# Mutating a 64-residue minibinder against Protein C10

The target is Protein C10 from *Hyalella azteca*, possibly one domain of it. The structures and binding effects below are all computed, and only experiments could confirm them.

The site poses three chemical problems at once. Target helices offer a greasy surface built from Met53, Val54, Met57, Tyr61 and Leu85. Beside it lies a polar patch with Arg89, Gln92 and Arg109. A loop rich in proline, running from Val117 to Pro128, forms the third side. The binder meets the greasy surface mainly with its second helix, the polar patch largely with a loop, and the proline-rich stretch mostly with its strands.

Target sequence: MAKPVKLTCAQAKECLTTVLDWVRDDAARDAGVAELVPPGSVEEAREAAGNDMVALMTRVYPIIATLTSAAIVPLGYPKDGSGVLQFERAVQSLLPQDAELARLHSELRSYYLPAVVFPPPHSTSPNP

Starting binder, the first reference: MTIEEILKELREYGDAEIEFYERKDGSAYVRVKREDRKRWRYVNLGKDFSLAALRAYAIFLILQ

Here is the predicted structure of the unmutated complex.
Amino acid sequence: MAKPVKLTCAQAKECLTTVLDWVRDDAARDAGVAELVPPGSVEEAREAAGNDMVALMTRVYPIIATLTSAAIVPLGYPKDGSGVLQFERAVQSLLPQDAELARLHSELRSYYLPAVVFPPPHSTSPNP
Amino acid sequence: MTIEEILKELREYGDAEIEFYERKDGSAYVRVKREDRKRWRYVNLGKDFSLAALRAYAIFLILQ
């Protein structure tokens, strides 16, 4: 049974800072990362998606997830899609204790989540 | 790719319970319960949803 990665606030901040640098600046990406996410890819995907939730999650999130995976695999996270989601859950558990981490986390999520809109909640909880 | 295959993939990668339901009027919703959360959360999909929309909303709920 694989043990969960024990993520510290310092490691989380380092990973998120790296990913944000890669997202913001094509030149910050090393050759391996640039091969996975070519120059201009993030900007093109965001431009195409606008503020549409489905488009953001379909076009932008996979790019951000790819960059995040590259940053977290050295910490022991799985290289498949589960690693990024495990990292997200770990970061979320740390947010109450580190305001800088919360700021970095919010900034990265702003690339693939719509600015305001969420469908109105259902008035009653659905049951199976 | 079917709804069931999408849900199976996302349950595995998200370590979460995910369910899709259709109501009598044909409208649908998806709900997610993450292992680290106590509550189900859900999003209405309406009657004319795409599989891409289903997947996007399920991932969105996993990320919340």

## Step 1: Y29V/E35W

Binder Tyr29, on strand 2, packs against target Pro126. Binder Glu35, in a loop, forms a salt bridge with target Arg89. The double mutant is less likely to bind, by the model, so the reference stays. Its complex is not predicted clearly enough to read new contacts. Valine is smaller than tyrosine and has no aromatic ring to lay against Pro126, which may contribute, but the pair cannot be separated.

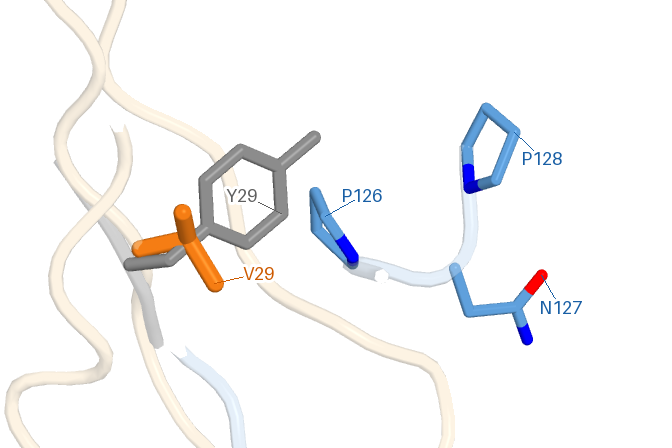
Close-up of Y29V with target Pro126, Asn127 and Pro128; the old side chain is gray, the new one orange and the target's residues blue. Throughout, dashed lines are the polar contacts of just the one model drawn; only those that persist from model to model count as bonds in the text.

## Step 2: I59L

Ile59 sits on the binder's second helix and packs against target Met57 and Tyr61. With leucine here, predicted binding is greatly improved, and I59L joins the reference. Leu59 touches the same two residues. Elsewhere, binder Tyr13 gains a hydrogen bond to target Tyr61, and binder Tyr57 now packs on Phe118 and hydrogen-bonds to its backbone, while binder Phe60 loses Phe118. The two side chains are equally greasy and differ only in branching, so a better fit of shape is the likely reason.

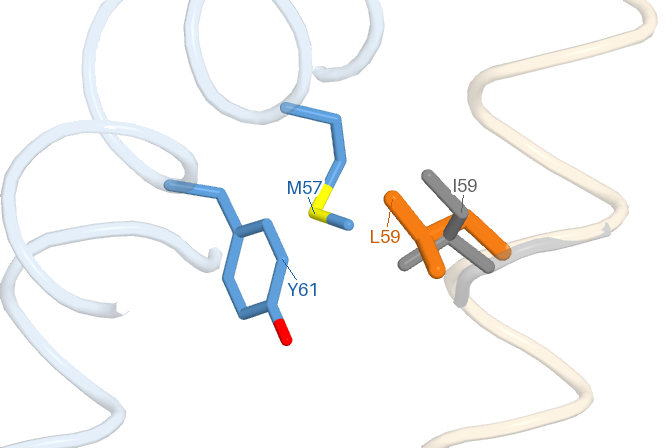
Close-up of I59L with target Met57 and Tyr61.

## Step 3: L63I

Leu63, near the end of the same helix, packs on target Tyr61, and its backbone hydrogen-bonds to target Gln92 and Arg109. The isoleucine variant scores below the reference, which is kept. Ile63 retains the backbone bonds and touches Met57, Tyr61 and Tyr112. That is more packing than before, so the contacts do not explain the drop.

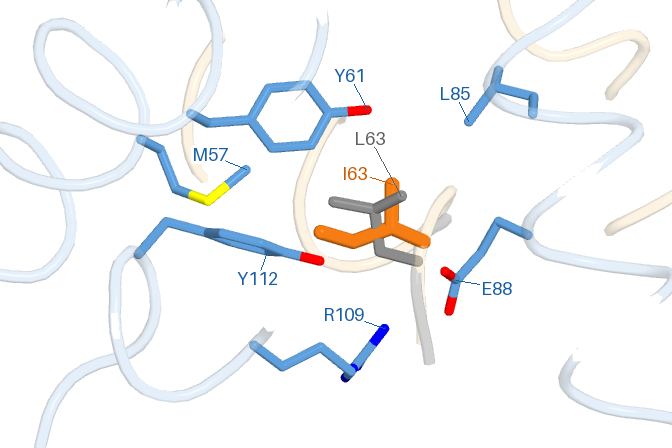
Close-up of L63I with target Met57, Tyr61, Leu85, Glu88, Arg109 and Tyr112.

## Step 4: Y42R/R55Y

Tyr42, on binder strand 3, pairs backbone to backbone with target His122 and packs along His122, Thr124, Ser125 and Pro126. Binder Arg55 has no lasting contact with the target. Computed binding goes down with this pair, and the reference is unchanged. Arg42 only grazes Asn127 and Pro128, although Tyr55 finds Thr58. Binder Tyr29 also leaves Pro126, and binder Val43 leaves Pro119 and Pro121. Lost packing along the proline-rich loop may outweigh the one new contact.

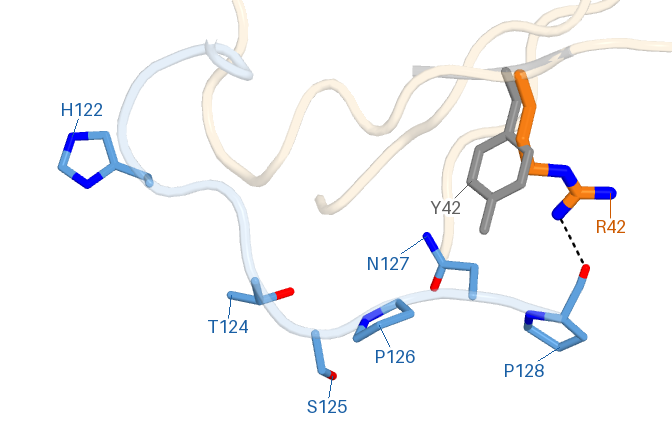
Close-up of Y42R with target His122, Thr124, Ser125, Pro126, Asn127 and Pro128.

## Step 5: R37L/L59S

Binder Arg37, in the loop, hydrogen-bonds to target Gln92; binder Leu59 packs on target Met57 and Tyr61. Together the two mutations are predicted to diminish binding severely, and neither is carried forward. The modelled complex is too uncertain to show what replaces the old contacts. Serine is small and polar, a poor filler for a greasy surface, and this probably matters, though the loss of Arg37 may matter too.

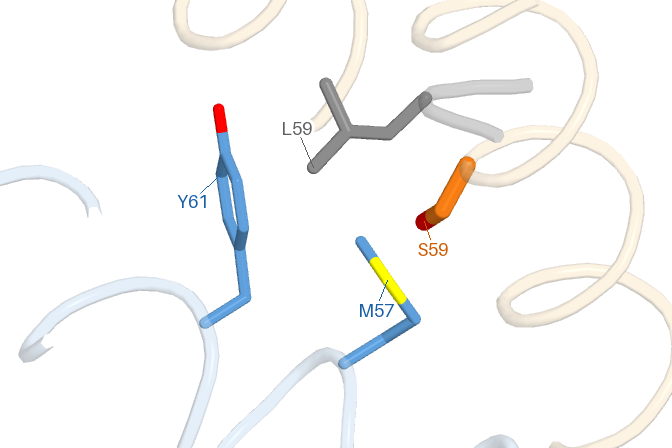
Close-up of L59S with target Met57 and Tyr61.

## Step 6: Y42Q/L59F

Here binder Tyr42, with its backbone pairing and its packing from His122 to Pro126, becomes glutamine. Binder Leu59, still against target Met57 and Tyr61, becomes phenylalanine. The result scores below the reference, which stands. Gln42 holds no lasting contact, whereas Phe59 keeps both of its partners. Binder Tyr13 loses its hydrogen bond to Tyr61, and binder Val43 loses Pro119 and Pro121. Glutamine has no aromatic ring to cover the loop, a plausible part of the cost.

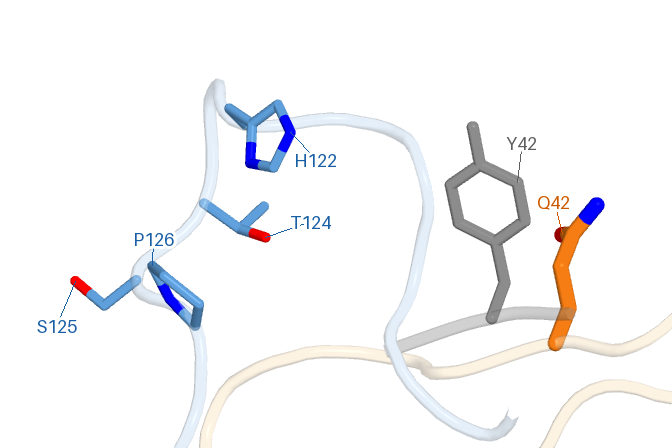
Close-up of Y42Q with target His122, Thr124, Ser125 and Pro126.

## Step 7: Y29E/R34Q

Binder Tyr29 packs on target Pro126. Binder Arg34 hydrogen-bonds to target Gln92 and also lies against target Arg89, a neighbor of like charge. By the model, the pair is less likely to bind, and the reference holds. Glu29 makes no lasting contact; Gln34 still packs on Arg89 but drops Gln92. Binder Tyr13, Leu59 and Leu63 gain packing on Ser82, Leu85 and Glu88 respectively, while hydrogen bonds from Tyr13 to Tyr61 and from Gln64 to Arg109 disappear. Easing the charge clash apparently does not repay the contacts lost.

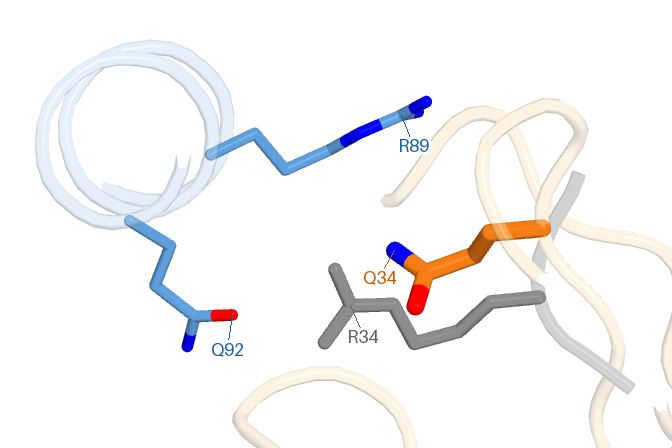
Close-up of R34Q with target Arg89 and Gln92.

## Step 8: Y42R/A52R

Arginine returns at binder position 42, replacing the tyrosine that lines target His122 to Pro126. It is joined by A52R on the second helix, where the alanine just reaches target Val54. Predicted binding is essentially unchanged, and the reference remains. The binder shifts in its modelled position. Arg42 brushes Ser123, while Arg52 packs on Val54 and Thr58. Binder Tyr13 gains Ser82, Tyr57 gains Val54 and Leu63 gains Met57; Tyr13 loses its bond to Tyr61, Tyr29 loses Pro126 and Val43 loses Pro119. Gains on the helix may be offsetting losses at the loop.

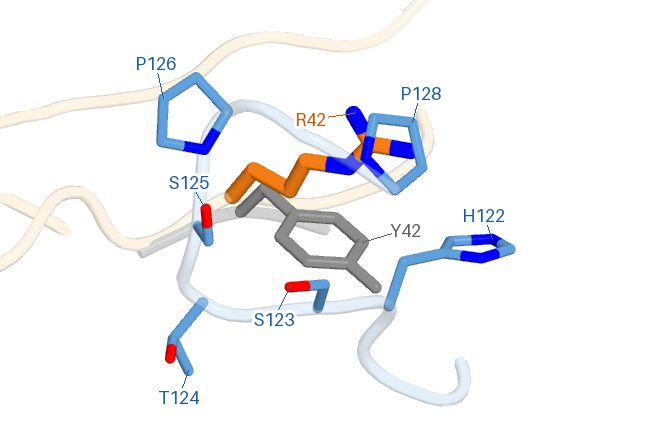
Close-up of Y42R with target His122, Ser123, Thr124, Ser125, Pro126 and Pro128.

## Step 9: L63F

Binder Leu63 again packs on target Tyr61, with its backbone bonded to Gln92 and Arg109. Changing it to phenylalanine sends computed binding down sharply, so the leucine stays. No dependable arrangement emerges from which to read contacts. Phenylalanine is larger than leucine, and the space here may not admit it.

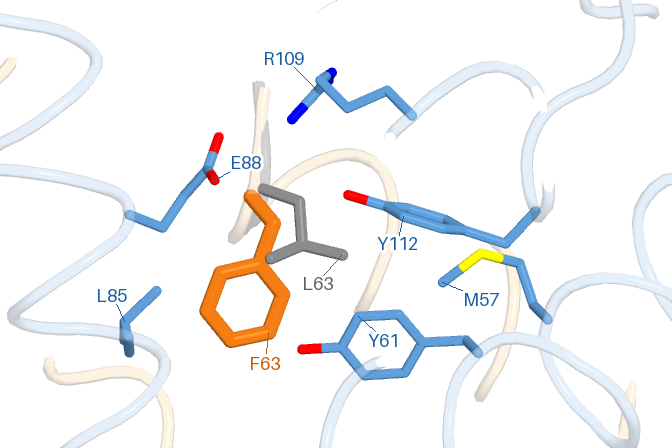
Close-up of L63F, laid onto the earlier design's pose, with target Met57, Tyr61, Leu85, Glu88, Arg109 and Tyr112.

## Step 10: Y13E/A52R

Binder Tyr13, on the first helix, hydrogen-bonds to target Tyr61 and packs on Gly81. Binder Ala52 just reaches target Val54. This pair is predicted to boost binding, and both mutations enter the reference. Glu13 keeps Gly81 but not the bond to Tyr61; Arg52 packs on Val54 and Thr58. Binder Asp15 gains a backbone hydrogen bond to Arg89, Tyr57 gains Val54 and Leu59 gains Leu85. Arginine's greater length probably helps it cover more of the target helix, but the share of each mutation is unknown.

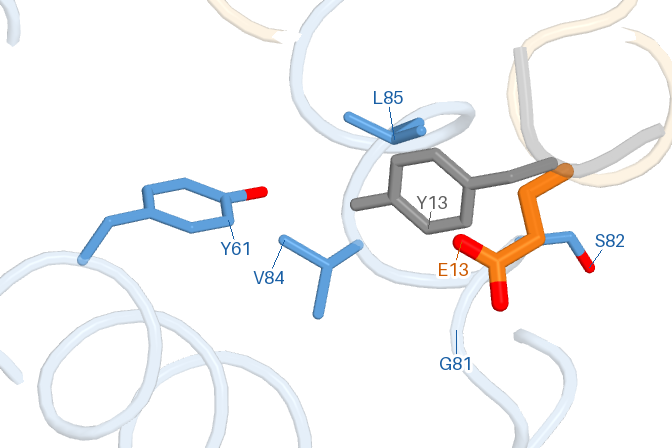
Close-up of Y13E with target Tyr61, Gly81, Ser82, Val84 and Leu85.

## Step 11: D36G

Binder Asp36, in the loop, packs on target Arg89 and forms a salt bridge with it. Replaced by glycine, it leaves a design that scores below the reference, so the aspartate is retained. Gly36 has no lasting contact. The backbone bond from binder Asp15 to Arg89 also goes, and binder Arg34 no longer sits near that arginine. Because this is a single mutation, the loss of a negative charge facing Arg89 is a natural explanation.

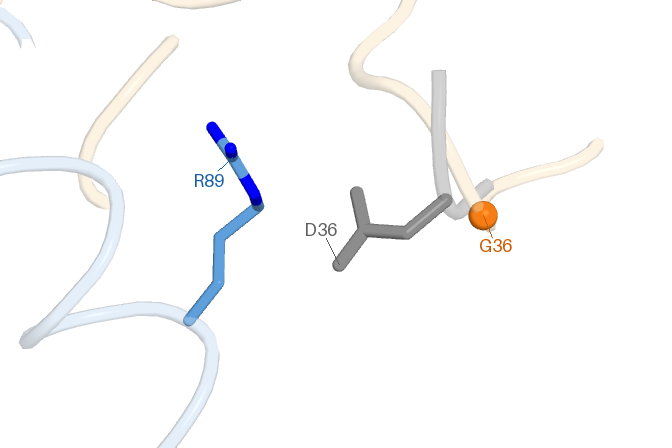
Close-up of D36G with target Arg89.

## Step 12: E35Y/A56R

In the current reference, binder Glu35 only skims target Arg89, while binder Ala56 packs on target Val54 and Met57 from the second helix. The double mutant is far less likely to bind, by the model, and is set aside. Tyr35 makes no lasting contact, and Arg56 keeps Met57 but loses Val54. Around Arg89, Asp15's backbone bond, Arg34's proximity and Asp36's salt bridge all vanish. A bulky, charged arginine may crowd a spot that suits small alanine, though the tyrosine could share the blame.

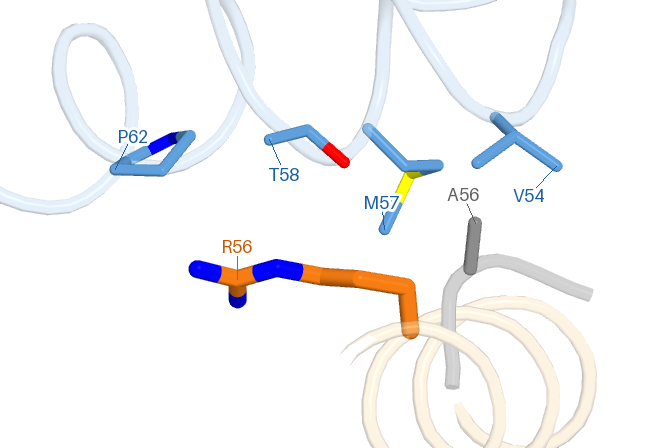
Close-up of A56R with target Val54, Met57, Thr58 and Pro62.

## Step 13: Y57F/L59F

Binder Tyr57 packs on target Met53, Val54 and Pro119; binder Leu59 packs on Met57, Tyr61 and Leu85. With phenylalanine at both positions, predicted binding is strongly reduced, and the reference is kept. Phe57 loses Pro119 and Phe59 loses Met57. Binder Arg52 gains a hydrogen bond to Thr58, but Asp15 loses its backbone bond to Arg89 and Leu63 loses Leu85. The extra bulk at position 59 may disturb the packing; the pair does not isolate it.

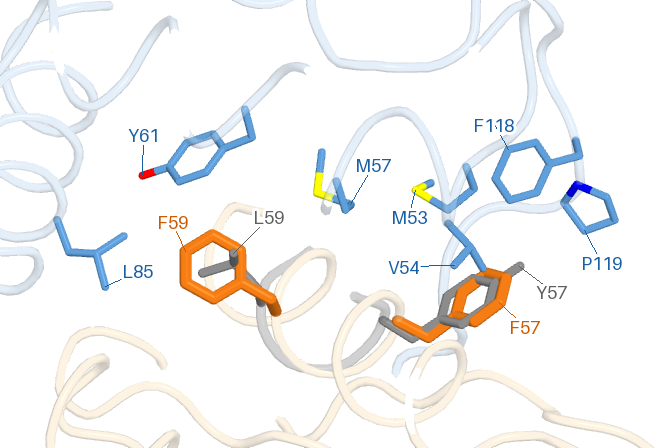
Close-up of L59F and Y57F with target Met53, Val54, Met57, Tyr61, Leu85, Phe118 and Pro119.

## Step 14: Y42R/F60Y

Tyr42 of the binder still lines target His122 to Pro126. Binder Phe60, on the second helix, packs on target Met53, Leu113, Val117 and Pro121. Mutating both leaves the score level with the reference, which is not replaced. Arg42 finds no lasting contact, Tyr60 keeps only Met53 and Leu113, and binder Tyr29 loses Pro126. So much lost packing would suggest a penalty, and the contacts do not explain its absence.

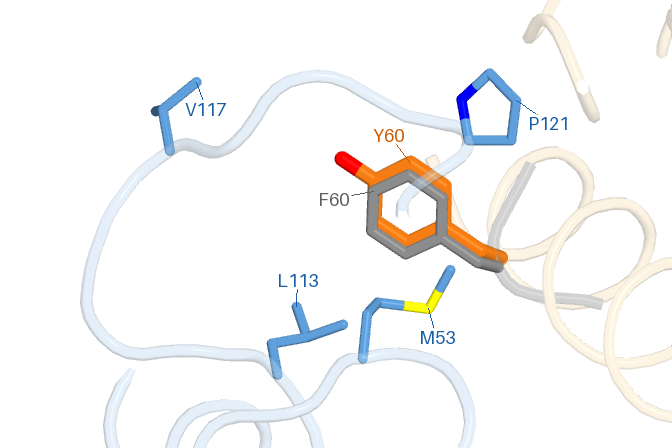
Close-up of F60Y with target Met53, Leu113, Val117 and Pro121.

## Step 15: E22R/E35P

Binder Glu22, on strand 1, has no lasting target contact, and binder Glu35 only skims target Arg89. The double mutant scores above the reference and takes its place. Arg22 still touches nothing steadily. Pro35 packs on Arg89, and binder Asp15 adds a salt bridge to the same residue. Proline restricts the backbone, which may help hold the loop in place, but the pair leaves Arg22's part open.

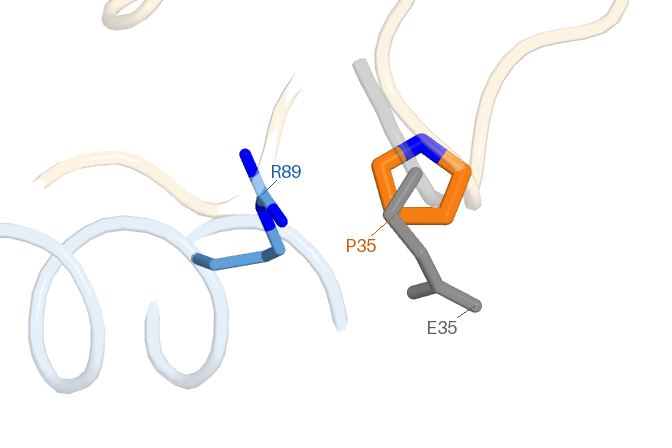
Close-up of E35P with target Arg89.

## Step 16: E13I/R41E

Binder Glu13 now packs on target Gly81, Ser82 and Leu85. Binder Arg41, on strand 3, skims target His122 and Ser123. Computed binding barely moves with this pair, and the reference stays. Ile13 touches the same three residues, Glu41 hydrogen-bonds to Ser123, and binder Arg23 bonds to the backbone of Pro128. The added polar contacts seem to bring little net gain.

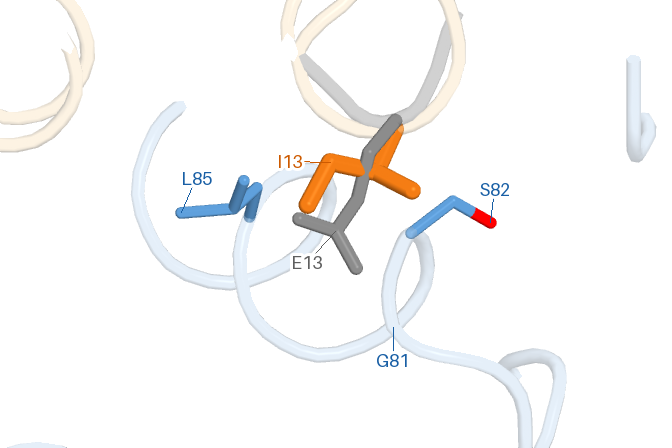
Close-up of E13I with target Gly81, Ser82 and Leu85.

## Step 17: R37Y

Binder Arg37 hydrogen-bonds to target Gln92. As tyrosine, it is predicted to diminish binding, and the arginine is kept. Tyr37 merely grazes Gln92. Farther away, binder Tyr29 loses Pro126, and binder Tyr42 loses its packing on His122 and Ser123. Losing the hydrogen bond to Gln92 is the simplest reading.

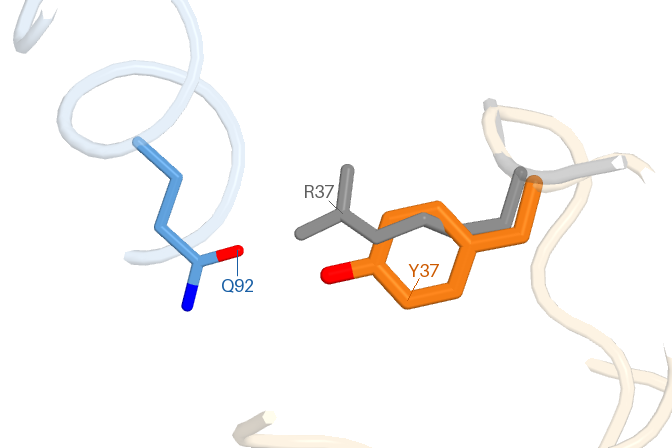
Close-up of R37Y with target Gln92.

## Step 18: E13Y/F60M

Binder Glu13 packs on target Gly81, Ser82 and Leu85, and binder Phe60 on Met53, Leu113, Val117 and Pro121. The pair E13Y/F60M is less likely to bind, by the model, and the reference is not updated. Tyr13 loses Leu85, and Met60 keeps only Met53. Binder Tyr21 gains Asn127 and Arg34 packs on Arg89, but Asp15 loses its backbone bond to Arg89, and Pro35 and Asp36 lose their packing there. Methionine lacks the aromatic ring that spans this greasy patch, a possible cause.

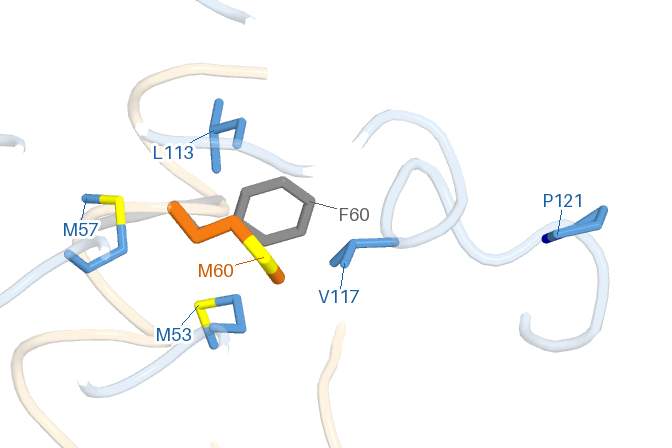
Close-up of F60M with target Met53, Met57, Leu113, Val117 and Pro121.

## The best design

The overall best is the reference set at step 15. It carries I59L, Y13E, A52R, E22R and E35P, and its predicted binding is far above that of the starting design.

Final binder sequence: MTIEEILKELREEGDAEIEFYRRKDGSAYVRVKRPDRKRWRYVNLGKDFSLRALRAYALFLILQ

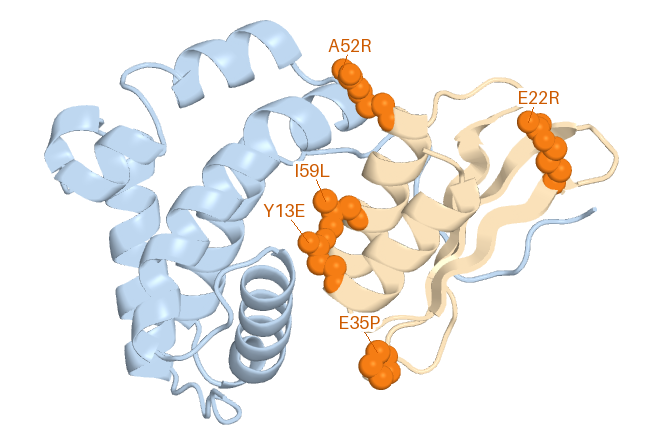
The whole final complex, with the target pale blue, the binder pale orange and the side chains that differ from the start as orange spheres.

## What this target wants from a binder

The predictions favor a greasy second helix with closely fitted shapes. Leucine is the best choice tried at 59 and 63: isoleucine alone is worse at either, phenylalanine alone is much worse at 63, and serine or phenylalanine at 59 appears only in losing pairs. Small alanine seems to suit 56, and tyrosine 57, each on the evidence of one pair. An aromatic residue looks sensible at 60, where tyrosine is tolerated in one pair and methionine belongs to a losing one. A long arginine at 52 covers Val54 and Thr58 and appears in one improved and one neutral pair.

Around target Arg89 and Gln92, the predictions favor keeping Asp36 for its charge and Arg37 for its hydrogen bond, both supported by single mutations. Proline at 35 looks useful, though it was tested only alongside E22R.

Against the proline-rich loop, tyrosine at 29 is the safer choice, since valine and glutamate both occur in weaker pairs. Tyrosine at 42 makes broad contact, yet arginine there is neutral in two pairs and worse in another, so its value is uncertain. Position 13 looks permissive. What to avoid, by these predictions, is reshaping the leucines, putting bulk or charge at 56, and stripping the loop of its partners for Arg89 and Gln92.